User: The target is the ribosomal subunit interface protein from Pseudomonadota.

Target sequence: MQVQLNTDKSIVGSPGLQQHVQQLLEHELKHLAKEITRIEVHLNDESSSRSGADDKRCLLEARVAKMQPFSAEHRASSIDLAINGAAEQLSRAVKSALEKTDTAAKRAVSIKHMDHGQAPE

Starting minibinder: SVDFSKLSNEELLELSKQFSRLLGGEDPEEAAQRIKEFLAKRYGMSEEEASKYIDNELAAGNIFQELKRRGLVEEYFRLIQ

The two are predicted to dock like this:
């Protein structure tokens, strides 16, 4: 999958950060690698407090083959936690959508076979 | 350059945490100082050698790859929570 990184002025976008985000997302989303074609990553530093409260934000916008786009957002105390949390939410959303499509298809086939085998009337 | 493959898992996990702080701008002066102290103790690096290594790793982003290779990504996230 292709990863595009966008940062705000508070986070310096560097080749090392790009590589780090790429590797993290490839790991977290490896089970969906064939479904997800592209992810846009938006990292923001919302630091307005010295408390260290969840001031890193990650928004993921994913293109999934043959489906609508998906997005997920998470805030955390570090960029790694924000990315990981957003990736977990994205994974759940994509998996749920795939399962609904697969269940509906299986249900349609099963009903057809059941009607075919039960209605030789 | 530093050979991540020879670090213990505990050393790699802690080093990965500090590099993530640098990348994310979270108290980066403290994170850099902790990395320099580690490199001096573990490898005998001068401050100049350690600073050059840090700059190289920040540009390359290779330390997370070693975490993945060892199967330590889930342990890493438990550590930094």
């Amino acid at each position: 999958m292709q990863v595009q990184l966008n940062t705000d002025k508070s986070i310096v976008g560097s080749p090392g950060l790009q590589q780090h985000v790429q590797q993290l997302l490839e790991h977290e989303l490896k089970h969906l690698a064939k479904e997800i074609t592209r992810i846009e990553v938006h990292l923001n530093d919302e630091s307005s407090s010295r408390s260290g409260a969840d001031d890193k934000r990650c928004l993921l916008e994913a293109r999934v083959a043959k489906m609508q786009p998906f997005s997920a957002e998470h805030r955390a105390s570090s960029i790694d936690l924000a990315i990981n949390g957003a990736a977990e939410q994205l994974s759940r959303a994509v998996k749920s959508a795939l399962e609904k499509t697969d269940t509906a298809a299986k249900r349609a086939v099963s009903i057809k076979h059941m009607d075919h085998g039960q209605a030789p009337e | 350059s530093v050979d991540f493959s020879k670090l213990s898992n505990e050393e790699l996990l802690e080093l990965s945490k500090q590099f993530s702080r640098l990348l994310g701008g979270e108290d980066p002066e403290e994170a850099a100082q902790r990395i320099k102290e580690f490199l001096a103790k573990r490898y005998g690096m001068s401050e100049e050698e350690a600073s050059k290594y840090i700059d190289n790793e920040l540009a390359a982003g290779n330390i997370f790859q070693e975490l993945k290779r060892r199967g330590l990504v889930e342990e890493y996230f438990r550590l930094i929570q």

Advisor: All structures and binding effects here are computed rather than measured, so they may be mistaken.

User: Binder L23, in helix 1, rests against target L17 and H20. Which direction does binding move with L23I?

Advisor: Nowhere; predicted binding stays about flat, and the starting design remains the template. I23 only grazes target L17, H20 and I79, while binder G24 gains a backbone hydrogen bond with I79, which may offset the looser packing.

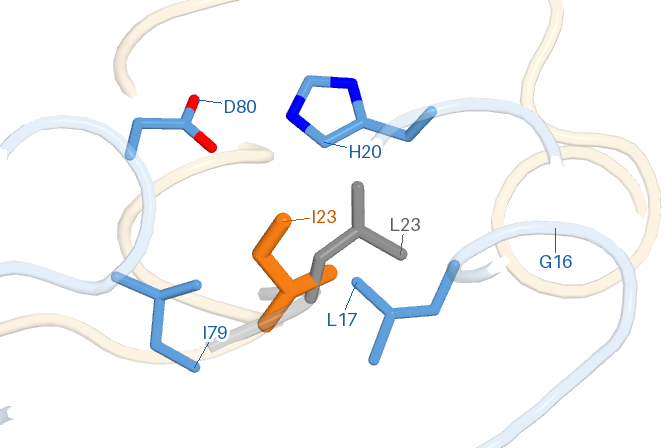
L23I, with the old side chain gray, the new one orange, and target G16, L17, H20, I79 and D80 blue. Each close-up shows one of several predicted models, with close polar atoms joined by dashes; some don't hold up in repeat predictions, and the text doesn't count them.

User: Binder F64, in helix 4, lies against target H20, Q23 and L24. What's the binding outcome of F64Y?

Advisor: A large predicted reduction. No reliable bound structure emerges, so the new contacts are unknown. Tyrosine's added hydroxyl may be costly to bury near the nonpolar target L24.

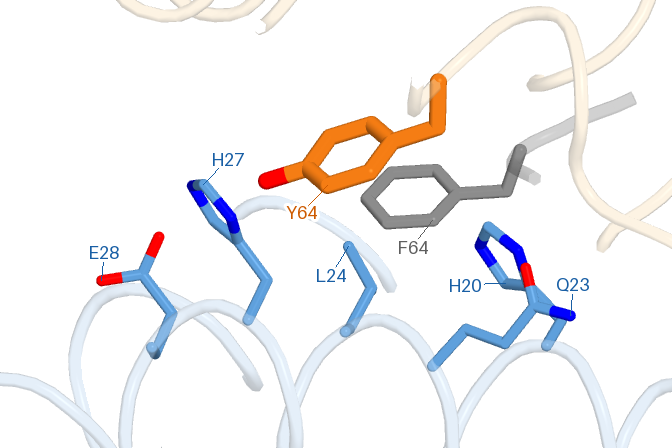
F64Y beside target H20, Q23, L24, H27 and E28.

User: In helix 5, binder Y76 both touches and hydrogen-bonds to target D80. Does Y76N strengthen the binder's hold?

Advisor: No, predicted binding gets far weaker, and the binder's placement becomes uncertain. Asparagine can form hydrogen bonds, but it is probably too short to reach target D80 and lacks the ring's packing surface.

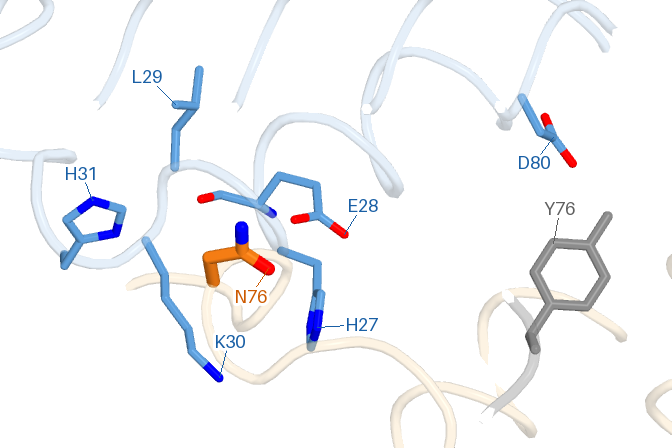
Y76N laid onto the template's pose, near target H27, E28, H31 and D80.

User: Binder G24, in helix 1, just brushes target K56 and I79. I'm worried G24F might wreck binding. Should I be?

Advisor: Yes, binding is predicted to worsen sharply, with no trustworthy model of the complex. Light contact need not mean spare room: glycine may allow a close approach that a ring blocks.

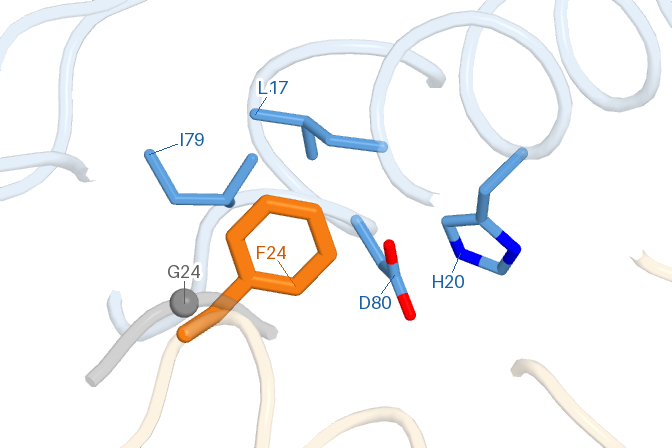
G24F with target L17, H20, I79 and D80.

User: Binder E74, in helix 5, hydrogen-bonds to target H27. Say what E74D does to the interaction.

Advisor: It loosens the modelled interaction. D74 keeps that bond and packs against target H27, but sits near the negative target E28. Binder K68 gains a salt bridge to target E26, while binder F77 loses target L81. Charge repulsion and the lost packing plausibly outweigh the gains.

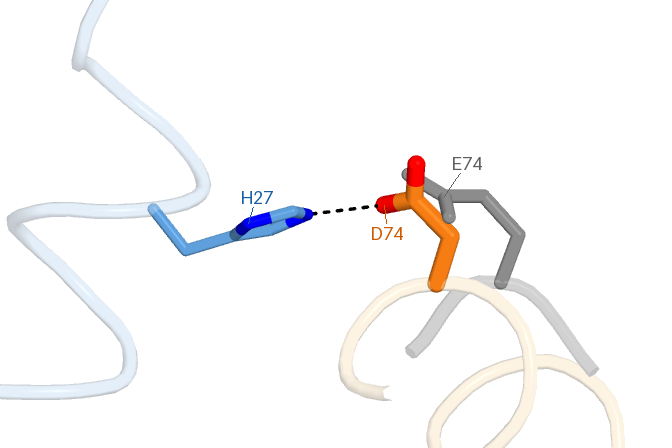
E74D next to target H27.

User: Binder F77, also in helix 5, nestles among target L24, D80, L81 and N84. Is the F77W design a weaker or stronger partner?

Advisor: Much weaker, the prediction suggests, and it has no dependable docking. The site may fit phenylalanine too closely to accept tryptophan's larger double ring.

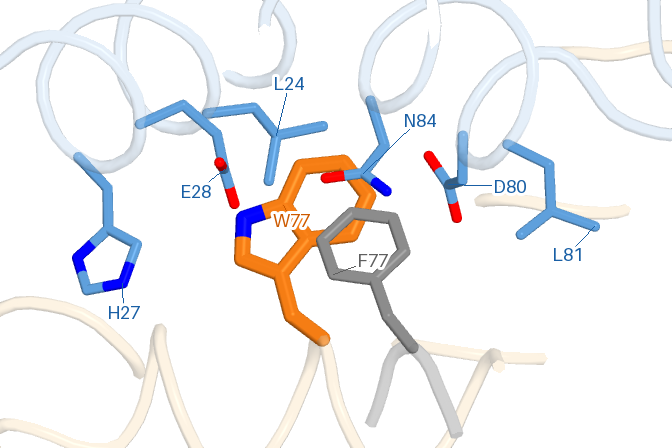
F77W among target L24, H27, E28, D80, L81 and N84.

User: Back to binder F64 and its contacts with target H20, Q23 and L24. Which way does binding move with F64L?

Advisor: Upward, as predicted here, so this design becomes the template. L64 keeps target H20 and L24, and binder N62 gains a hydrogen bond to target Q23. Binder A59 loses its backbone bond with target G16, and binder K68 and F77 stop packing against target Q23 and L81, respectively. Leucine, smaller than either ring and without tyrosine's hydroxyl, may suit this patch while freeing Q23 for a polar partner.

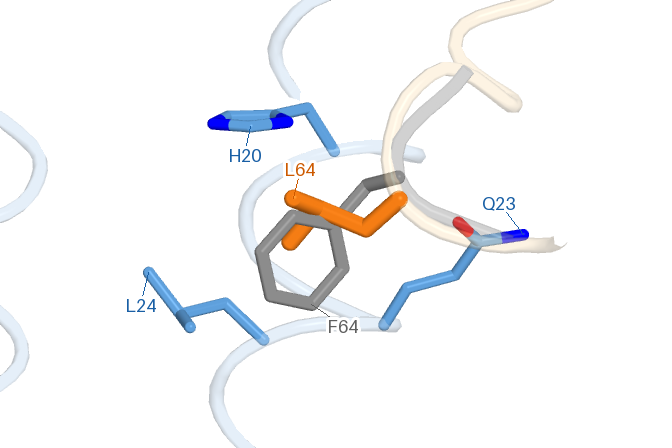
F64L against target H20, Q23 and L24.

User: In this template, binder K68 in helix 4 hydrogen-bonds to the target's Q23 backbone, and binder F77 contacts target L24, D80 and N84. What's the outcome of F77A?

Advisor: A steep reduction in expected binding, with no credible bound arrangement. Alanine's methyl group probably leaves most of the ring's space empty.

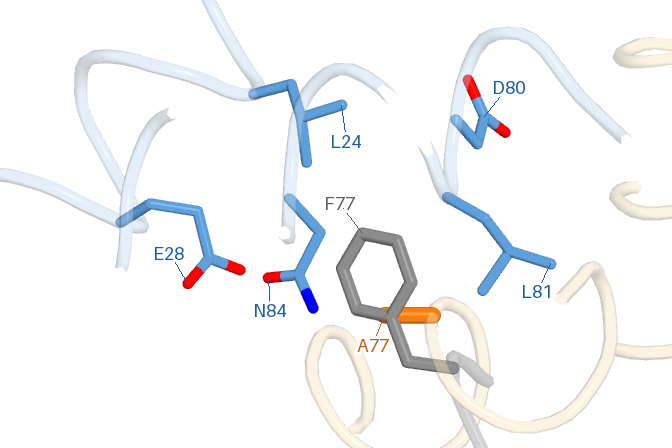
F77A laid onto the template's pose, with target L24, E28, D80, L81 and N84.

User: Does K68V, replacing the binder lysine that bonds to target Q23's backbone, strengthen the hold?

Advisor: No, computed binding gets weaker. V68 packs against target H27 and binder L64 reaches target Q23, but valine's side chain cannot hydrogen-bond. Binder S20 also loses its bond to target D80, and binder E26 loses its packing with target S78 and its bond to target I79's backbone. The added packing apparently cannot repay these losses.

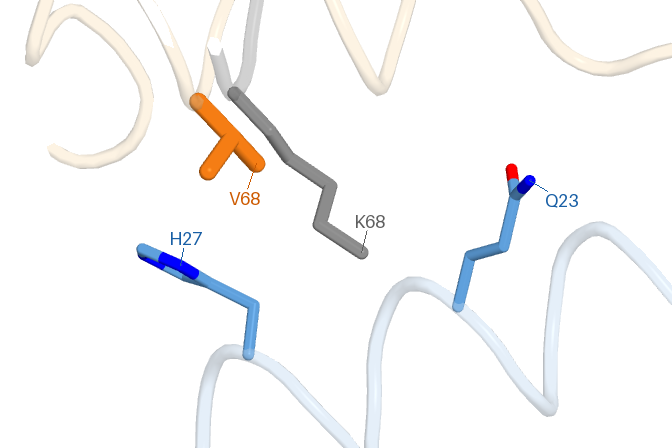
K68V beside target Q23 and H27.

User: Binder L23 now sits against target G16, L17 and H20. Should I worry that L23I might wreck binding on this template?

Advisor: Yes, binding is predicted to worsen greatly. Of those target residues, I23 keeps only H20. Binder L64 gains target Q23, but binder S20 and E26 lose their links to target D80, S78 and I79. Isoleucine branches nearer the backbone and seems to fit less well in both templates, and here no compensating backbone bond appears. A neutral substitution can become costly after a change elsewhere.

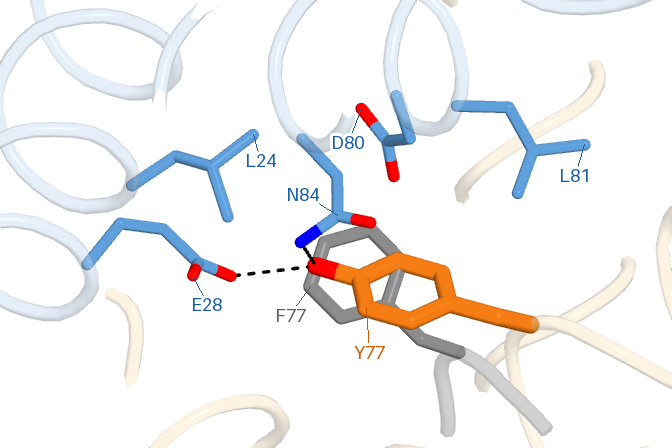
F77Y with target L24, E28, D80, L81 and N84.

User: That skips ahead of F77Y, which comes before this second L23I design and replaces the binder ring lying against target L24, D80 and N84. Say what it does to the interaction.

Advisor: It loosens the predicted interaction severely, leaving the binder without a reliable position. Even an added hydroxyl may crowd the site or be buried without a partner. Neither F77Y nor L23I is carried forward.

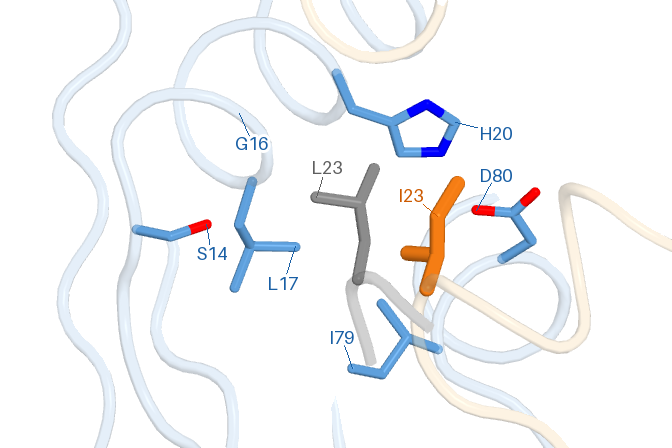
L23I with target S14, G16, L17, H20, I79 and D80.

User: With binder L23 still against target G16, L17 and H20, is the L23H design a weaker or stronger partner?

Advisor: Weaker, it appears from the prediction. H23 touches the same residues, binder R21 gains a hydrogen bond to target S77's backbone, and binder L58's backbone bonds to target S14 and G16. Yet binder S20 and E26 again lose their contacts with target D80, S78 and I79. Histidine may fill the space while being too polar beside target L17.

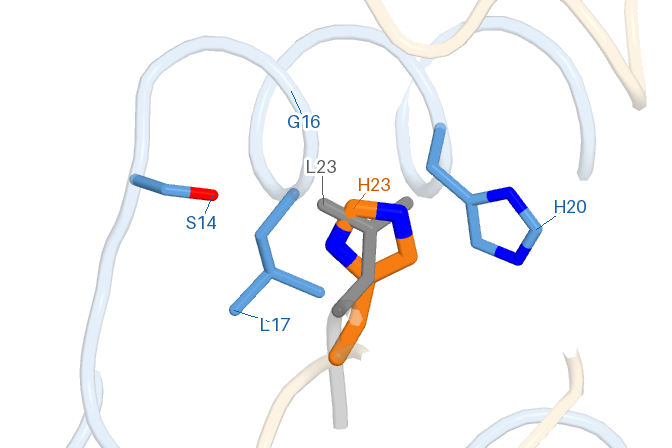
L23H near target S14, G16, L17 and H20.

User: Which direction does binding move when F77V replaces the binder ring touching target L24, D80 and N84?

Advisor: Far downward in the prediction, and the bound structure is unresolved. Valine is nonpolar but short and poorly suited to helices, so hydrophobic character alone seems insufficient.

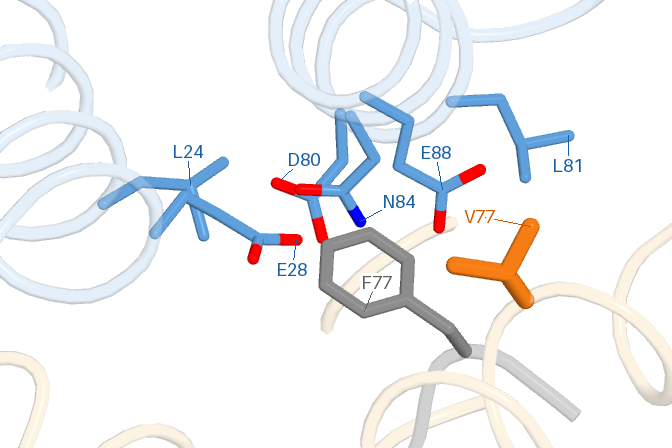
F77V among target L24, E28, D80, L81, N84 and E88.

User: Binder G24 only skims target I79 in this template. What's the binding outcome of G24W?

Advisor: A major predicted reduction, with no convincing complex. As with phenylalanine, a bulky side chain probably keeps the binder's first helix from settling against the target.

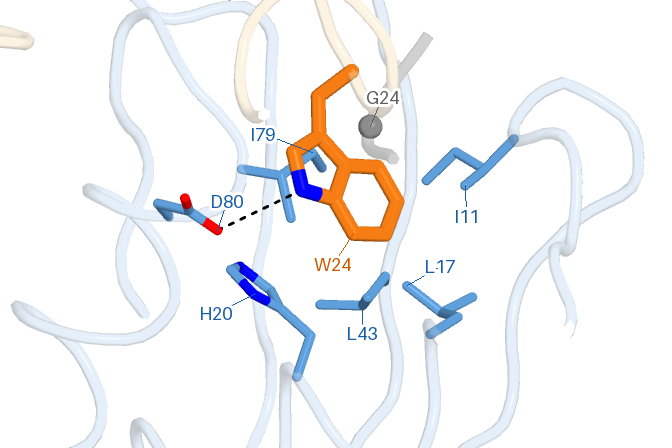
G24W with target I11, L17, H20, L43, I79 and D80.

User: Binder I80, in helix 5, leans on target L81. Does I80V strengthen the grip?

Advisor: No, modelled binding gets much weaker, and the new contacts cannot be read reliably. Valine is one carbon smaller and may fall short of target L81, though that hardly explains so large a drop.

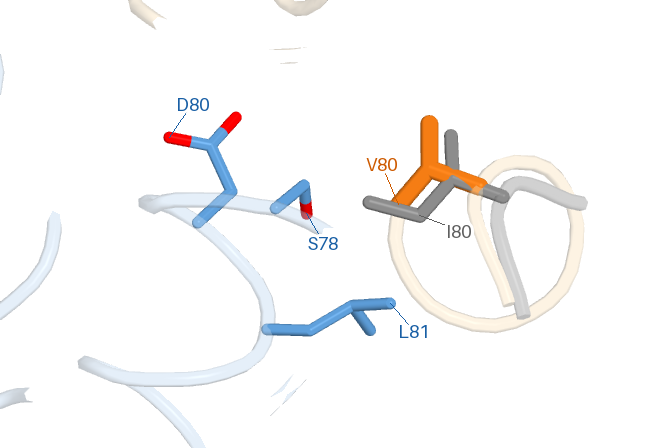
I80V beside target S78, D80 and L81.

User: I'm worried about F77S, at the binder position contacting target L24, D80 and N84. Should I be?

Advisor: Yes, binding is expected to worsen drastically, and no well-defined docking remains. Small, polar serine presumably cannot cover target L24 as phenylalanine does.

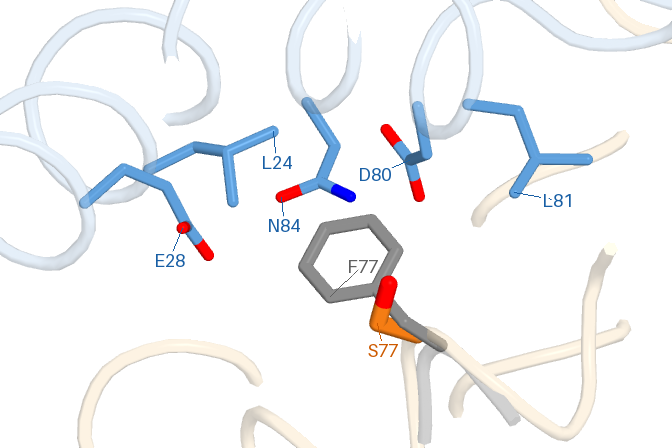
F77S laid onto the template's pose, with target L24, E28, D80, L81 and N84.

User: Binder E74 hydrogen-bonds to target H27 and, in this template, lies near the similarly charged target E28. Say what E74Q does to the interaction.

Advisor: It tightens the predicted interaction, and this design becomes the template. Q74 gives up the bond to target H27 and only lightly touches E28, while binder G61 gains a backbone hydrogen bond with target H20. Glutamine keeps glutamate's length without its charge, so relief of repulsion is the likely reason. That also fits the poorer result with the still-negative aspartate.

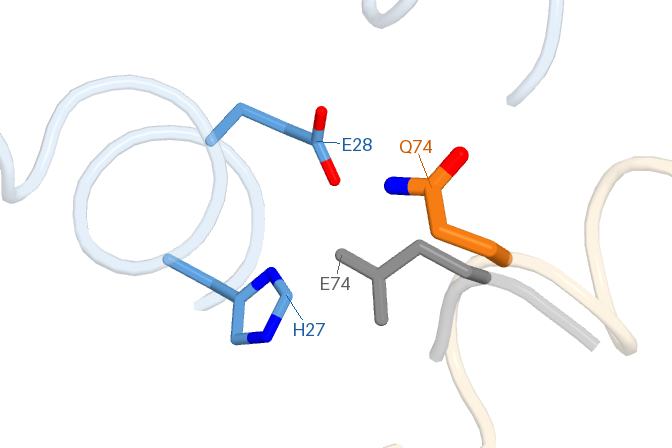
E74Q next to target H27 and E28.

User: Which design is best overall?

Advisor: The one carrying F64L and E74Q, which is predicted to bind better than the start and has a confidently modelled interface.

Final sequence: SVDFSKLSNEELLELSKQFSRLLGGEDPEEAAQRIKEFLAKRYGMSEEEASKYIDNELAAGNILQELKRRGLVQEYFRLIQ

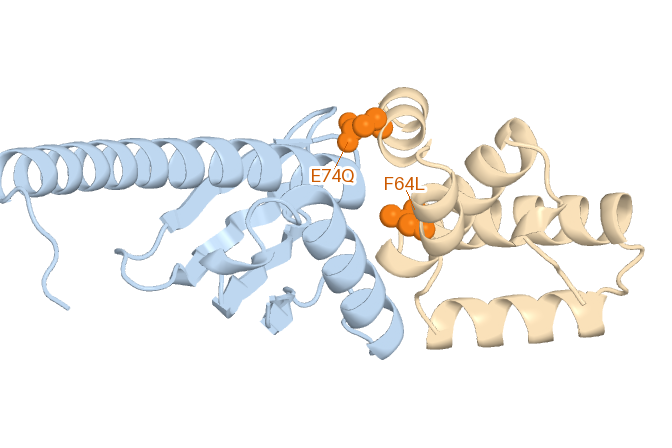
The whole final complex, with the target pale blue, the binder pale orange, and the F64L and E74Q side chains as orange spheres.

User: What does this target want from a binder?

Advisor: The predictions favor closely fitted nonpolar side chains. Binder L23 covers target G16, L17 and H20, and binder L64 meets target H20 and L24, where leucine outperforms both rings. Binder F77 sits among target L24, E28, D80, L81 and N84, and every replacement tried, larger, smaller or more polar, fares far worse. Binder I80, against target L81, is much preferred to valine.

Around that core, they favor tyrosine at binder 76 for bonding to target D80, lysine over valine at binder 68 beside target H27, and neutral glutamine at binder 74 near target E28. Hydrogen bonds from binder S20 to target D80 and from binder E26 to target I79's backbone disappear in several poorer designs. Those from binder G61 to target H20 and from binder N62 to target Q23 accompany the improvements. All look worth preserving, though no substitution tests them directly.

In the binder, the predictions argue against bulky rings in place of G24, isoleucine or histidine at 23, a ring hydroxyl at 64 or 77, shorter side chains at 76, 77 or 80, and negative charge at 74.